The target is an HPF/RaiA family ribosome-associated protein from Bacteroidota: MKIQFNTDNNIKGSEKFREPLITMLSEELSRFSDKISRLEVFLTDETGKKNGQMDKRCVLEARIAGRQPVAVKSKADTIHKAVDVAVDKLKNSLTTKLDRRKNHVKKSES

The starting binder is a nanobody: QWQLVESGGGLVQAGGSLRLSCTASGRTSSDDYVGWYRQTAGNEREWVAFIHDNGGTVYADSVKGRFTISRDNAKNTVYLQMNSLKPEDTAVYYCARLEVDEDTGLSELYWGQGTPVTVSS

Here is the predicted structure of the unmutated complex.
């Protein structure tokens, strides 16, 4: 699974903070790693707002071969929290859409 | 019911410009995240740009500095201004809206029909 970060110019972070996030995303999504070919991470910082709250926004897009992408969104006070919230949403979405082995309604047509 | 309608595609010379539009009909929600994707024959859809409801934008590296995403909330319309077009930008462009189910917290991408763009050299 390849993880790609895409940031606006307001998030000129050190590459050092990306490595812990890459590690966390790889671990959190490990059981989907055979289905996800690429994970796109989109990060924005709302510095264009007045001196109110600065909101970080994250979109995660999981690219799955032969299927439509699965995407989720989040917002938080920090980049790390925004990614953390987004990955939890993505795991839930992937479980619902891809993990057919946990079929709660069994067809007894075997 | 609502739907996404793309428009503004067509044939253009390399170096030219096009402006794509994506209009959502029937819904007036202010909490929308809209993105543009594109797809070439035999390939998967690739992400191009996103815009958040508060105006924050993110671009794929392949289009940074050439494409601009914007929105007009009064018209429920998101625009993709494409400048300095290259033959490699030839694709069907899809508008996508990311919806959140309030009960489950799950997100779904909803797609328009696509608008073809051809950039000739």
């Amino acid at each position: 699974m390849k993880i790609q970060f895409n940031t606006d110019n307001n998030i000129k972070g050190s590459e050092k903070f990306r490595e812990p996030l890459i590690t966390m995303l790889s671990e959190e999504l490990s059981r989907f790693s055979d289905k996800i070919s690429r994970l796109e991470v989109f990060l924005t910082d709302e510095t264009g707002k007045k001196n109110g709250q600065m909101d970080k926004r994250c979109v995660l897009e999981a690219r799955i071969a032969g299927r439509q992408p699965v995407a989720v969104k989040s917002k938080a006070d920090t980049i790390h929290k925004a990614v953390d919230v987004a990955v939890d949403k993505l795991k839930n979405s992937l479980t619902t859409k891809l993990d057919r082995r946990k079929n709660h309604v069994k067809k007894s047509e075997s | 019911q609502w739907q996404l309608v793309e428009s503004g595609g067509g044939l253009v010379q390399a170096g030219g410009s096009l402006r794509l539009s994506c209009t959502a009909s029937g819904r007036t929600s202010s909490d929308d995240y809209v993105g543009w994707y594109r797809q070439t024959a035999g390939n998967e859809r690739e992400w191009v740009a996103f815009i958040h409801d508060n105006g924050g934008t993110v671009y794929a590296d392949s289009v940074k500095g050439r494409f601009t995403i914007s929105r007009d909330n009064a018209k429920n319309t998101v625009y993709l201004q494409m400048n300095s077009l290259k033959p490699e930008d030839t694709a069907v462009y899809y508008c996508a809206r990311l919806e959140v189910d309030e009960d489950t917290g799950l997100s779904e991408l909803y797609w328009g029909q696509g608008t073809p763009v051809t950039v000739s050299s």

The site spans the target's strands, their adjoining loops and a helix. The nanobody's CDR2 lies near target F42, T44 and R57, its framework meets target E61 and R63, and its CDR3 runs along target P69 to K73 and onto the helix. Numbering is sequential along each chain, with no antibody scheme applied.

All structures and outcomes here are computed predictions, and none comes from an assay. Each candidate is compared with the baseline, the best design so far.

Q: Binder E108, in CDR3, forms a salt bridge with K97 on the target's helix. What does E108->Q do?

A: Predicted binding is about the same, and the baseline stays. The neutral glutamine finds no lasting partner, and hydrogen bonds from binder S107 and W111 also disappear. The bridge apparently contributes little.

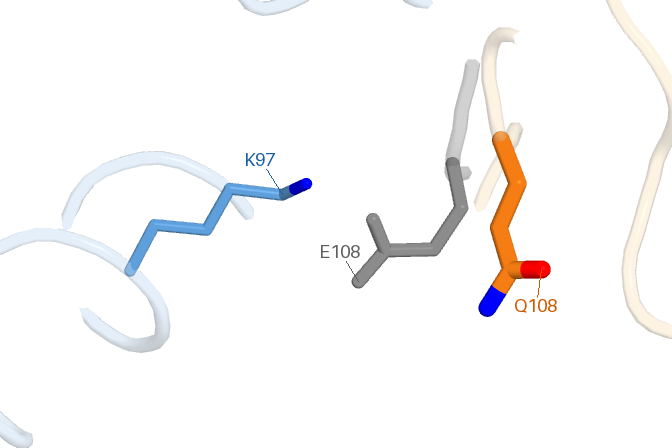
E108->Q beside target K97, with the old side chain in gray, the new one in orange and target residues in blue. Throughout, dashed lines are the polar contacts of just the one model drawn; the text follows the consensus of the predictions, so the two can differ.

Q: In CDR2, binder H52 rests against target T44 and R57. How does H52->F fare?

A: It is predicted to bind better and becomes the baseline. F52 keeps those neighbors and adds target F42 and V59, while binder N54 gains a hydrogen bond to the backbone of target D55. A nonpolar ring probably suits this hydrophobic patch better than histidine, outweighing contacts lost at binder V58 and S107.

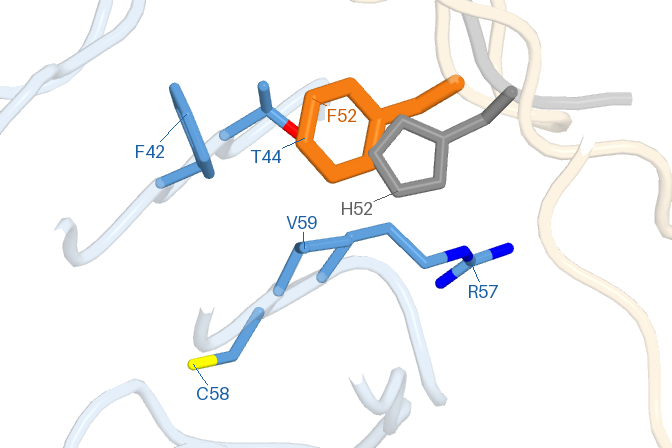
H52->F among target F42, T44, R57 and V59.

Q: Next door, binder D53 lies against target R57 and forms a salt bridge with it. What follows from D53->W?

A: The modelled interface deteriorates sharply, and D53 is retained. The binder can no longer be placed reliably, so its contacts are unknown. Lost charge pairing, added bulk or both could be responsible.

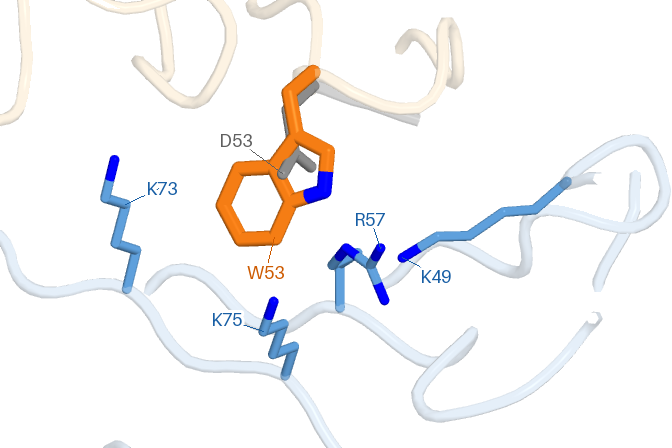
D53->W with target K49, R57, K73 and K75.

Q: Binder S107, in CDR3, touches target V72. What happens with S107->D?

A: This substitution is predicted to improve binding and is carried forward. Still touching V72, the aspartate also lies against target K73, hydrogen-bonds to its backbone and forms a salt bridge with target K89. A short acid seems well suited to linking strand and helix here.

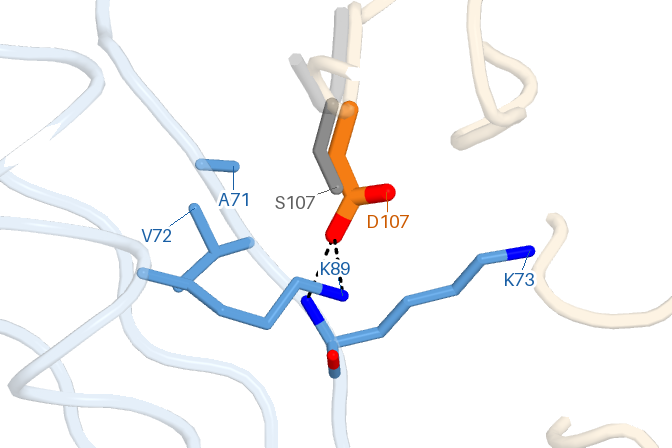
S107->D near target V72, K73 and K89.

Q: Binder L106 sits against S93 and T96 of the target's helix. What is the effect of L106->R?

A: The prediction hardly moves, so leucine stays. Arginine meets the same residues, suggesting that its aliphatic stem can stand in for leucine while its charge adds little.

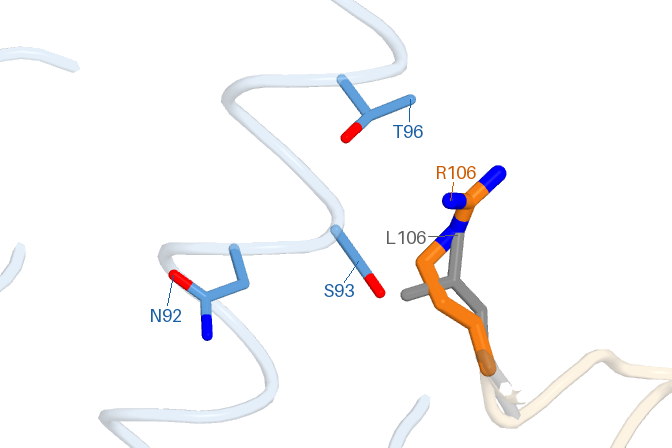
L106->R beside target N92, S93 and T96.

Q: In CDR1, binder Y33 contacts target V59 and K73. What comes of Y33->R?

A: The modelled interface improves, and R33 joins the baseline. It keeps those contacts, reaches target R57 and hydrogen-bonds to the backbone of target C58 and S74. Elsewhere, binder D31 gains a salt bridge with target K73, and binder N54 bonds to the backbone of target D45 and T47. Arginine can donate hydrogen bonds to backbone carbonyls at long reach, which plausibly offsets the nearby positive charge of target R57.

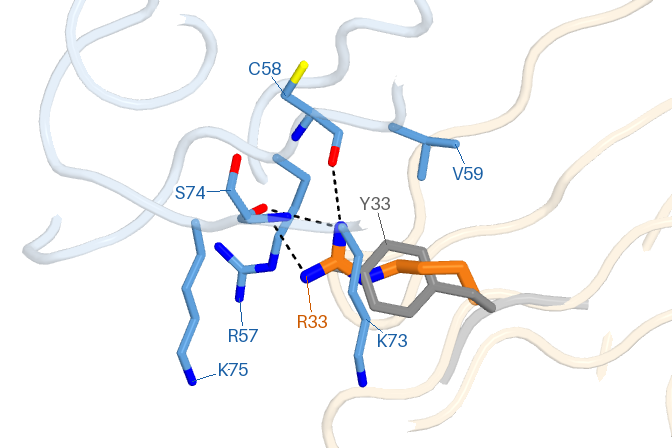
Y33->R among target R57, C58, V59, K73 and S74.

Q: With binder R33 now bonded to target C58 and S74, what does R33->S do?

A: The candidate is predicted to bind worse, so arginine remains. Serine only grazes target V59 and K73, and binder N54 loses hydrogen bonds to target T44, D45 and T47. Though polar, serine is probably too short to reproduce arginine's packing or backbone bonds.

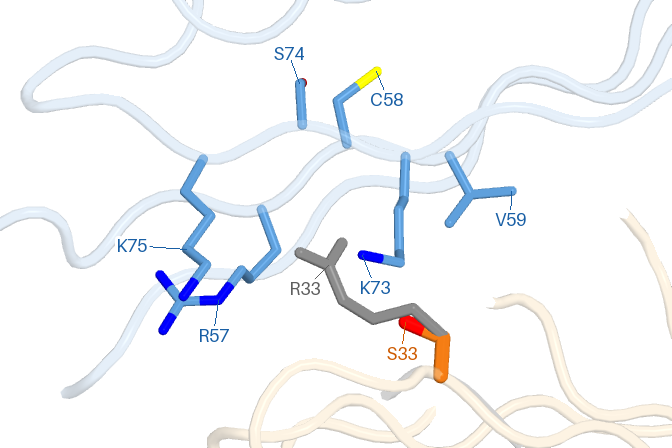
R33->S with target R57, C58, V59, K73 and S74.

Q: Binder D107 engages target V72, the K73 backbone and the charge of K89. How does D107->M compare?

A: It is predicted to bind far worse and is set aside. No trustworthy arrangement of the complex emerges. Methionine can supply neither the salt bridge nor a comparable hydrogen bond, a likely cause.

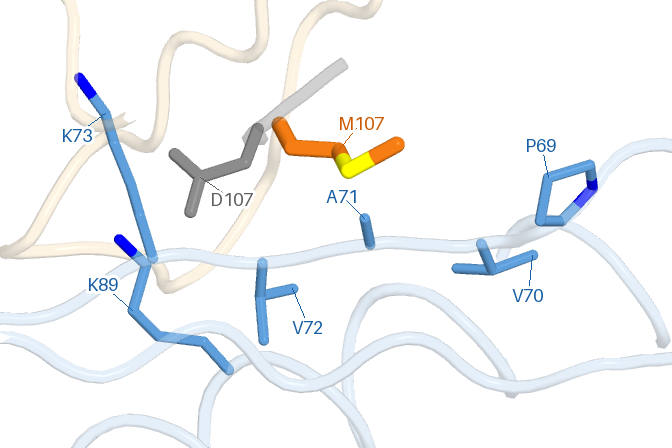
D107->M, overlaid on the baseline pose, near target V72, K73 and K89.

Q: Binder G56, in CDR2, only brushes target D8, T44 and T47. What about G56->R?

A: This is predicted to impair binding severely, and glycine is kept. The nanobody adopts a different pose, with the arginine against target M24 and E28 and in salt bridges with target E28 and D84. The original fit may need glycine's small size or backbone freedom. New salt bridges alone do not imply a better design.

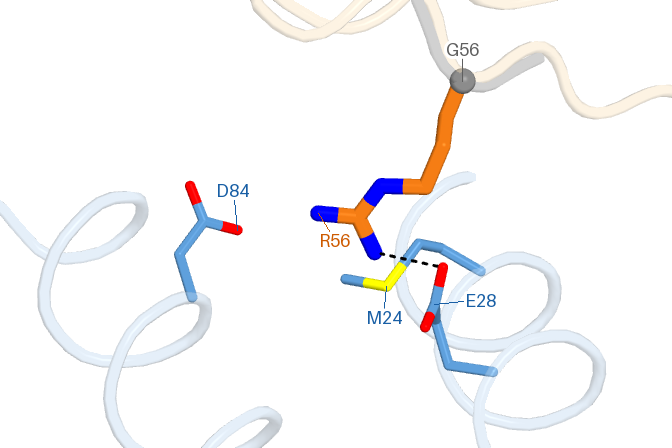
G56->R, with the baseline binder overlaid on the candidate's pose, near target M24, E28 and D84.

Q: Binder T57 makes only glancing contact with target D8 and T44. Where does T57->R lead?

A: Modelled binding is essentially unchanged, as is the baseline. The arginine remains just as peripheral, which probably explains the tolerance. Binder N54 loses its bonds to the backbone of target D45 and T47, so these appear dispensable.

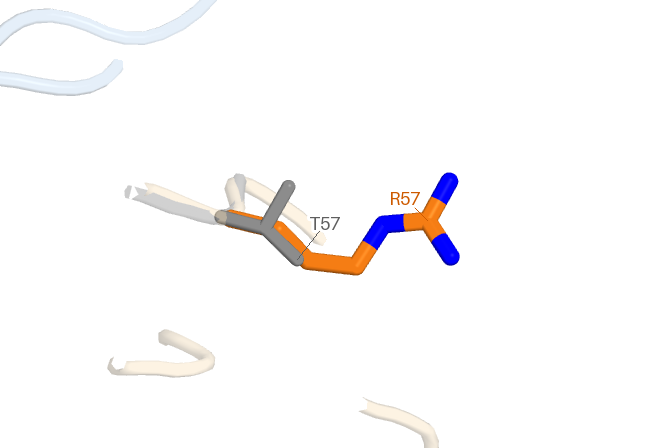
T57->R on the binder, with no target residue near enough to draw.

Q: In CDR1, binder D32 just grazes target K73. What does D32->Q bring?

A: Far worse binding is predicted, with no dependable placement of the binder, so D32 stays. Its slight contact with the target does not explain this result.

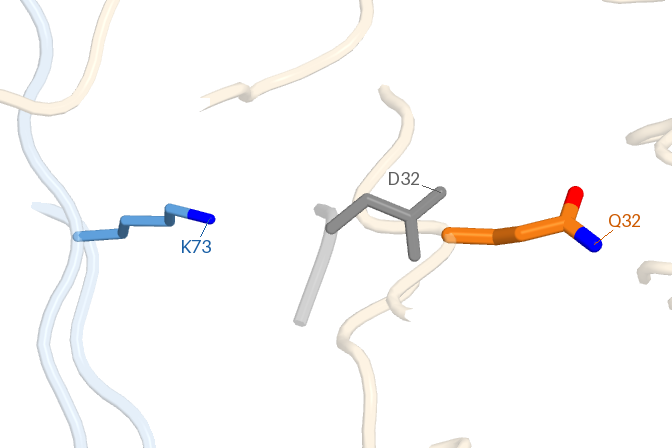
D32->Q, overlaid on the baseline pose, beside target K73.

Q: Binder N54, in CDR2, lies against target E46 and R57 and hydrogen-bonds to target T44 and the backbone of D45, T47 and D55. What happens with N54->R?

A: The modelled interface deteriorates greatly, and the substitution is dropped. The binder sits differently, leaving arginine without a stable partner. Compact asparagine probably fits this polar loop in a way that a long, charged side chain cannot.

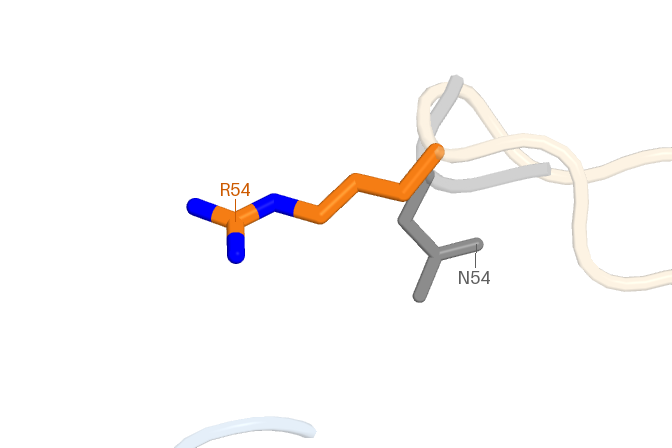
N54->R, with the baseline binder overlaid on the candidate's pose and no target residue near enough to draw.

Q: In CDR3, binder V100 now makes only light contact with target K73. How does V100->W fare?

A: It is predicted to bind about as well, and valine stays. Tryptophan also merely skims K73, so its extra surface seems to go unused. Binder N54 again loses its bonds to target D45 and T47 without evident cost.

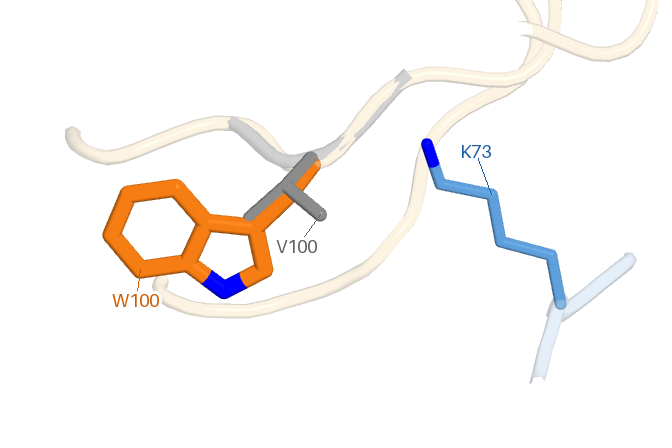
V100->W beside target K73.

Q: Binder V58, in CDR2, nestles against target N6, T7, D8 and F42. What is the effect of V58->A?

A: The change is predicted to impair binding greatly, so V58 is retained. Alanine scarcely reaches target N6 and F42. Binder F52 also loses its packing with target F42, binder D53 its packing with target R57, and binder N54 its bond to target T44. Valine's branched bulk may help seat the whole loop.

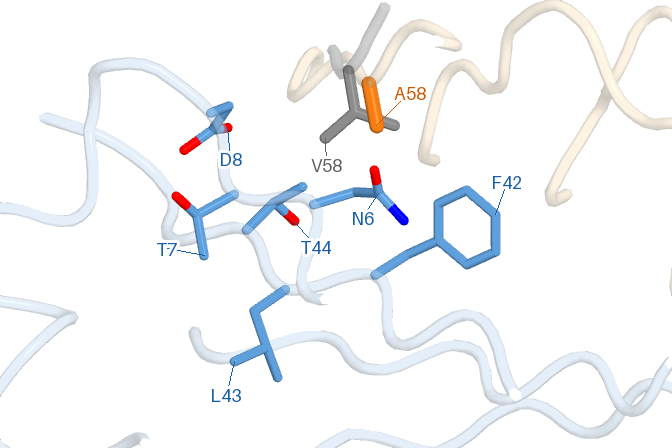
V58->A among target N6, T7, D8 and F42.

Q: Binder D107 links the target's K73 backbone with K89. What does D107->Y do there?

A: This candidate is predicted to bind far worse, and aspartate stays. The complex has no reliable pose. Tyrosine can hydrogen-bond but, like methionine, is larger and uncharged. With serine also ranking below aspartate, the position seems to favor both compactness and negative charge.

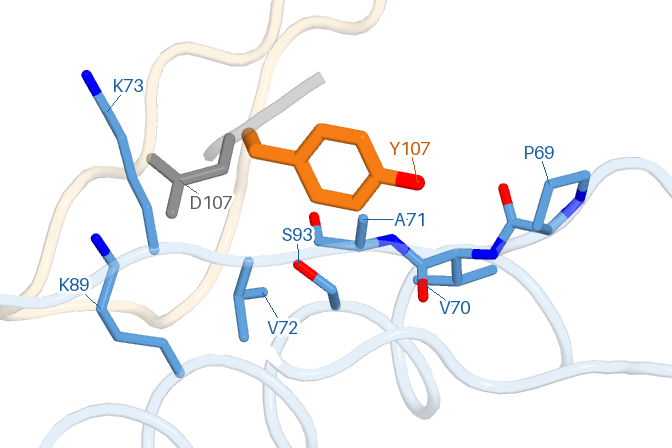
D107->Y, overlaid on the baseline pose, near target V72, K73, K89 and S93.

Q: Binder D53 pairs with target R57. What results from D53->R?

A: Predicted binding is much worse, and the baseline stands. No convincing placement is found. Reversing the charge probably turns attraction into repulsion, although both arginine and tryptophan add bulk, so size may matter too.

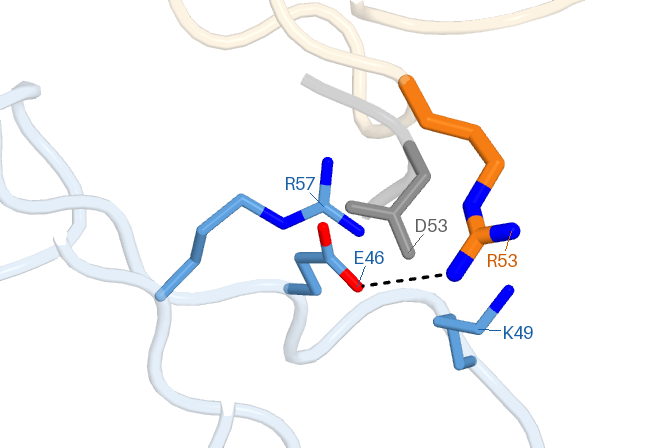
D53->R with target E46, K49 and R57.

The best design carries Y33->R + H52->F + S107->D. It is predicted to bind far better than the start, with moderate confidence in the modelled interface.

Its sequence is: QWQLVESGGGLVQAGGSLRLSCTASGRTSSDDRVGWYRQTAGNEREWVAFIFDNGGTVYADSVKGRFTISRDNAKNTVYLQMNSLKPEDTAVYYCARLEVDEDTGLDELYWGQGTPVTVSS

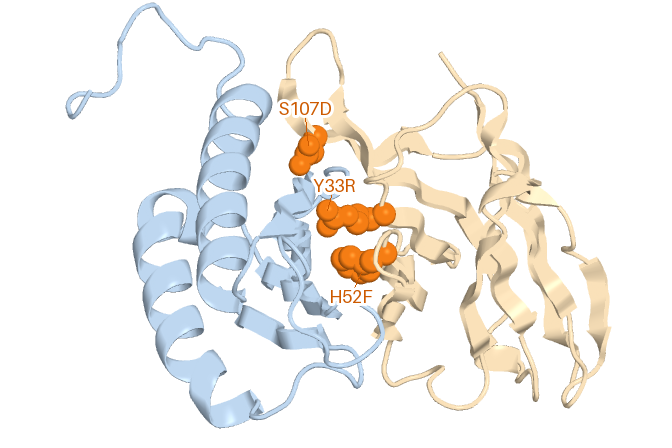
The final complex, with the target in pale blue, the binder in pale orange and the side chains that differ from the start as orange spheres.

For this target, the predictions favor short acids at binder positions 53 and 107, facing target R57 and K89, and an arginine at binder position 33 that reaches the backbone of the target's strands. Around target F42, they favor hydrophobic packing from a phenyl ring at binder position 52 and a valine at 58, with the compact amide of binder N54 against the neighboring loop. Binder Y37, E44, R45, W47, F50, L98, L109 and W111 also contribute contacts, though their preferences are untested.

The substitutions tried at binder positions 57, 100, 106 and 108 make little predicted difference. The predictions argue against shrinking binder R33 or V58, replacing D53 or D107 with large nonacidic residues, putting arginine at 54 or 56, or exchanging D32 for glutamine, even though binder G56 and D32 hardly meet the target.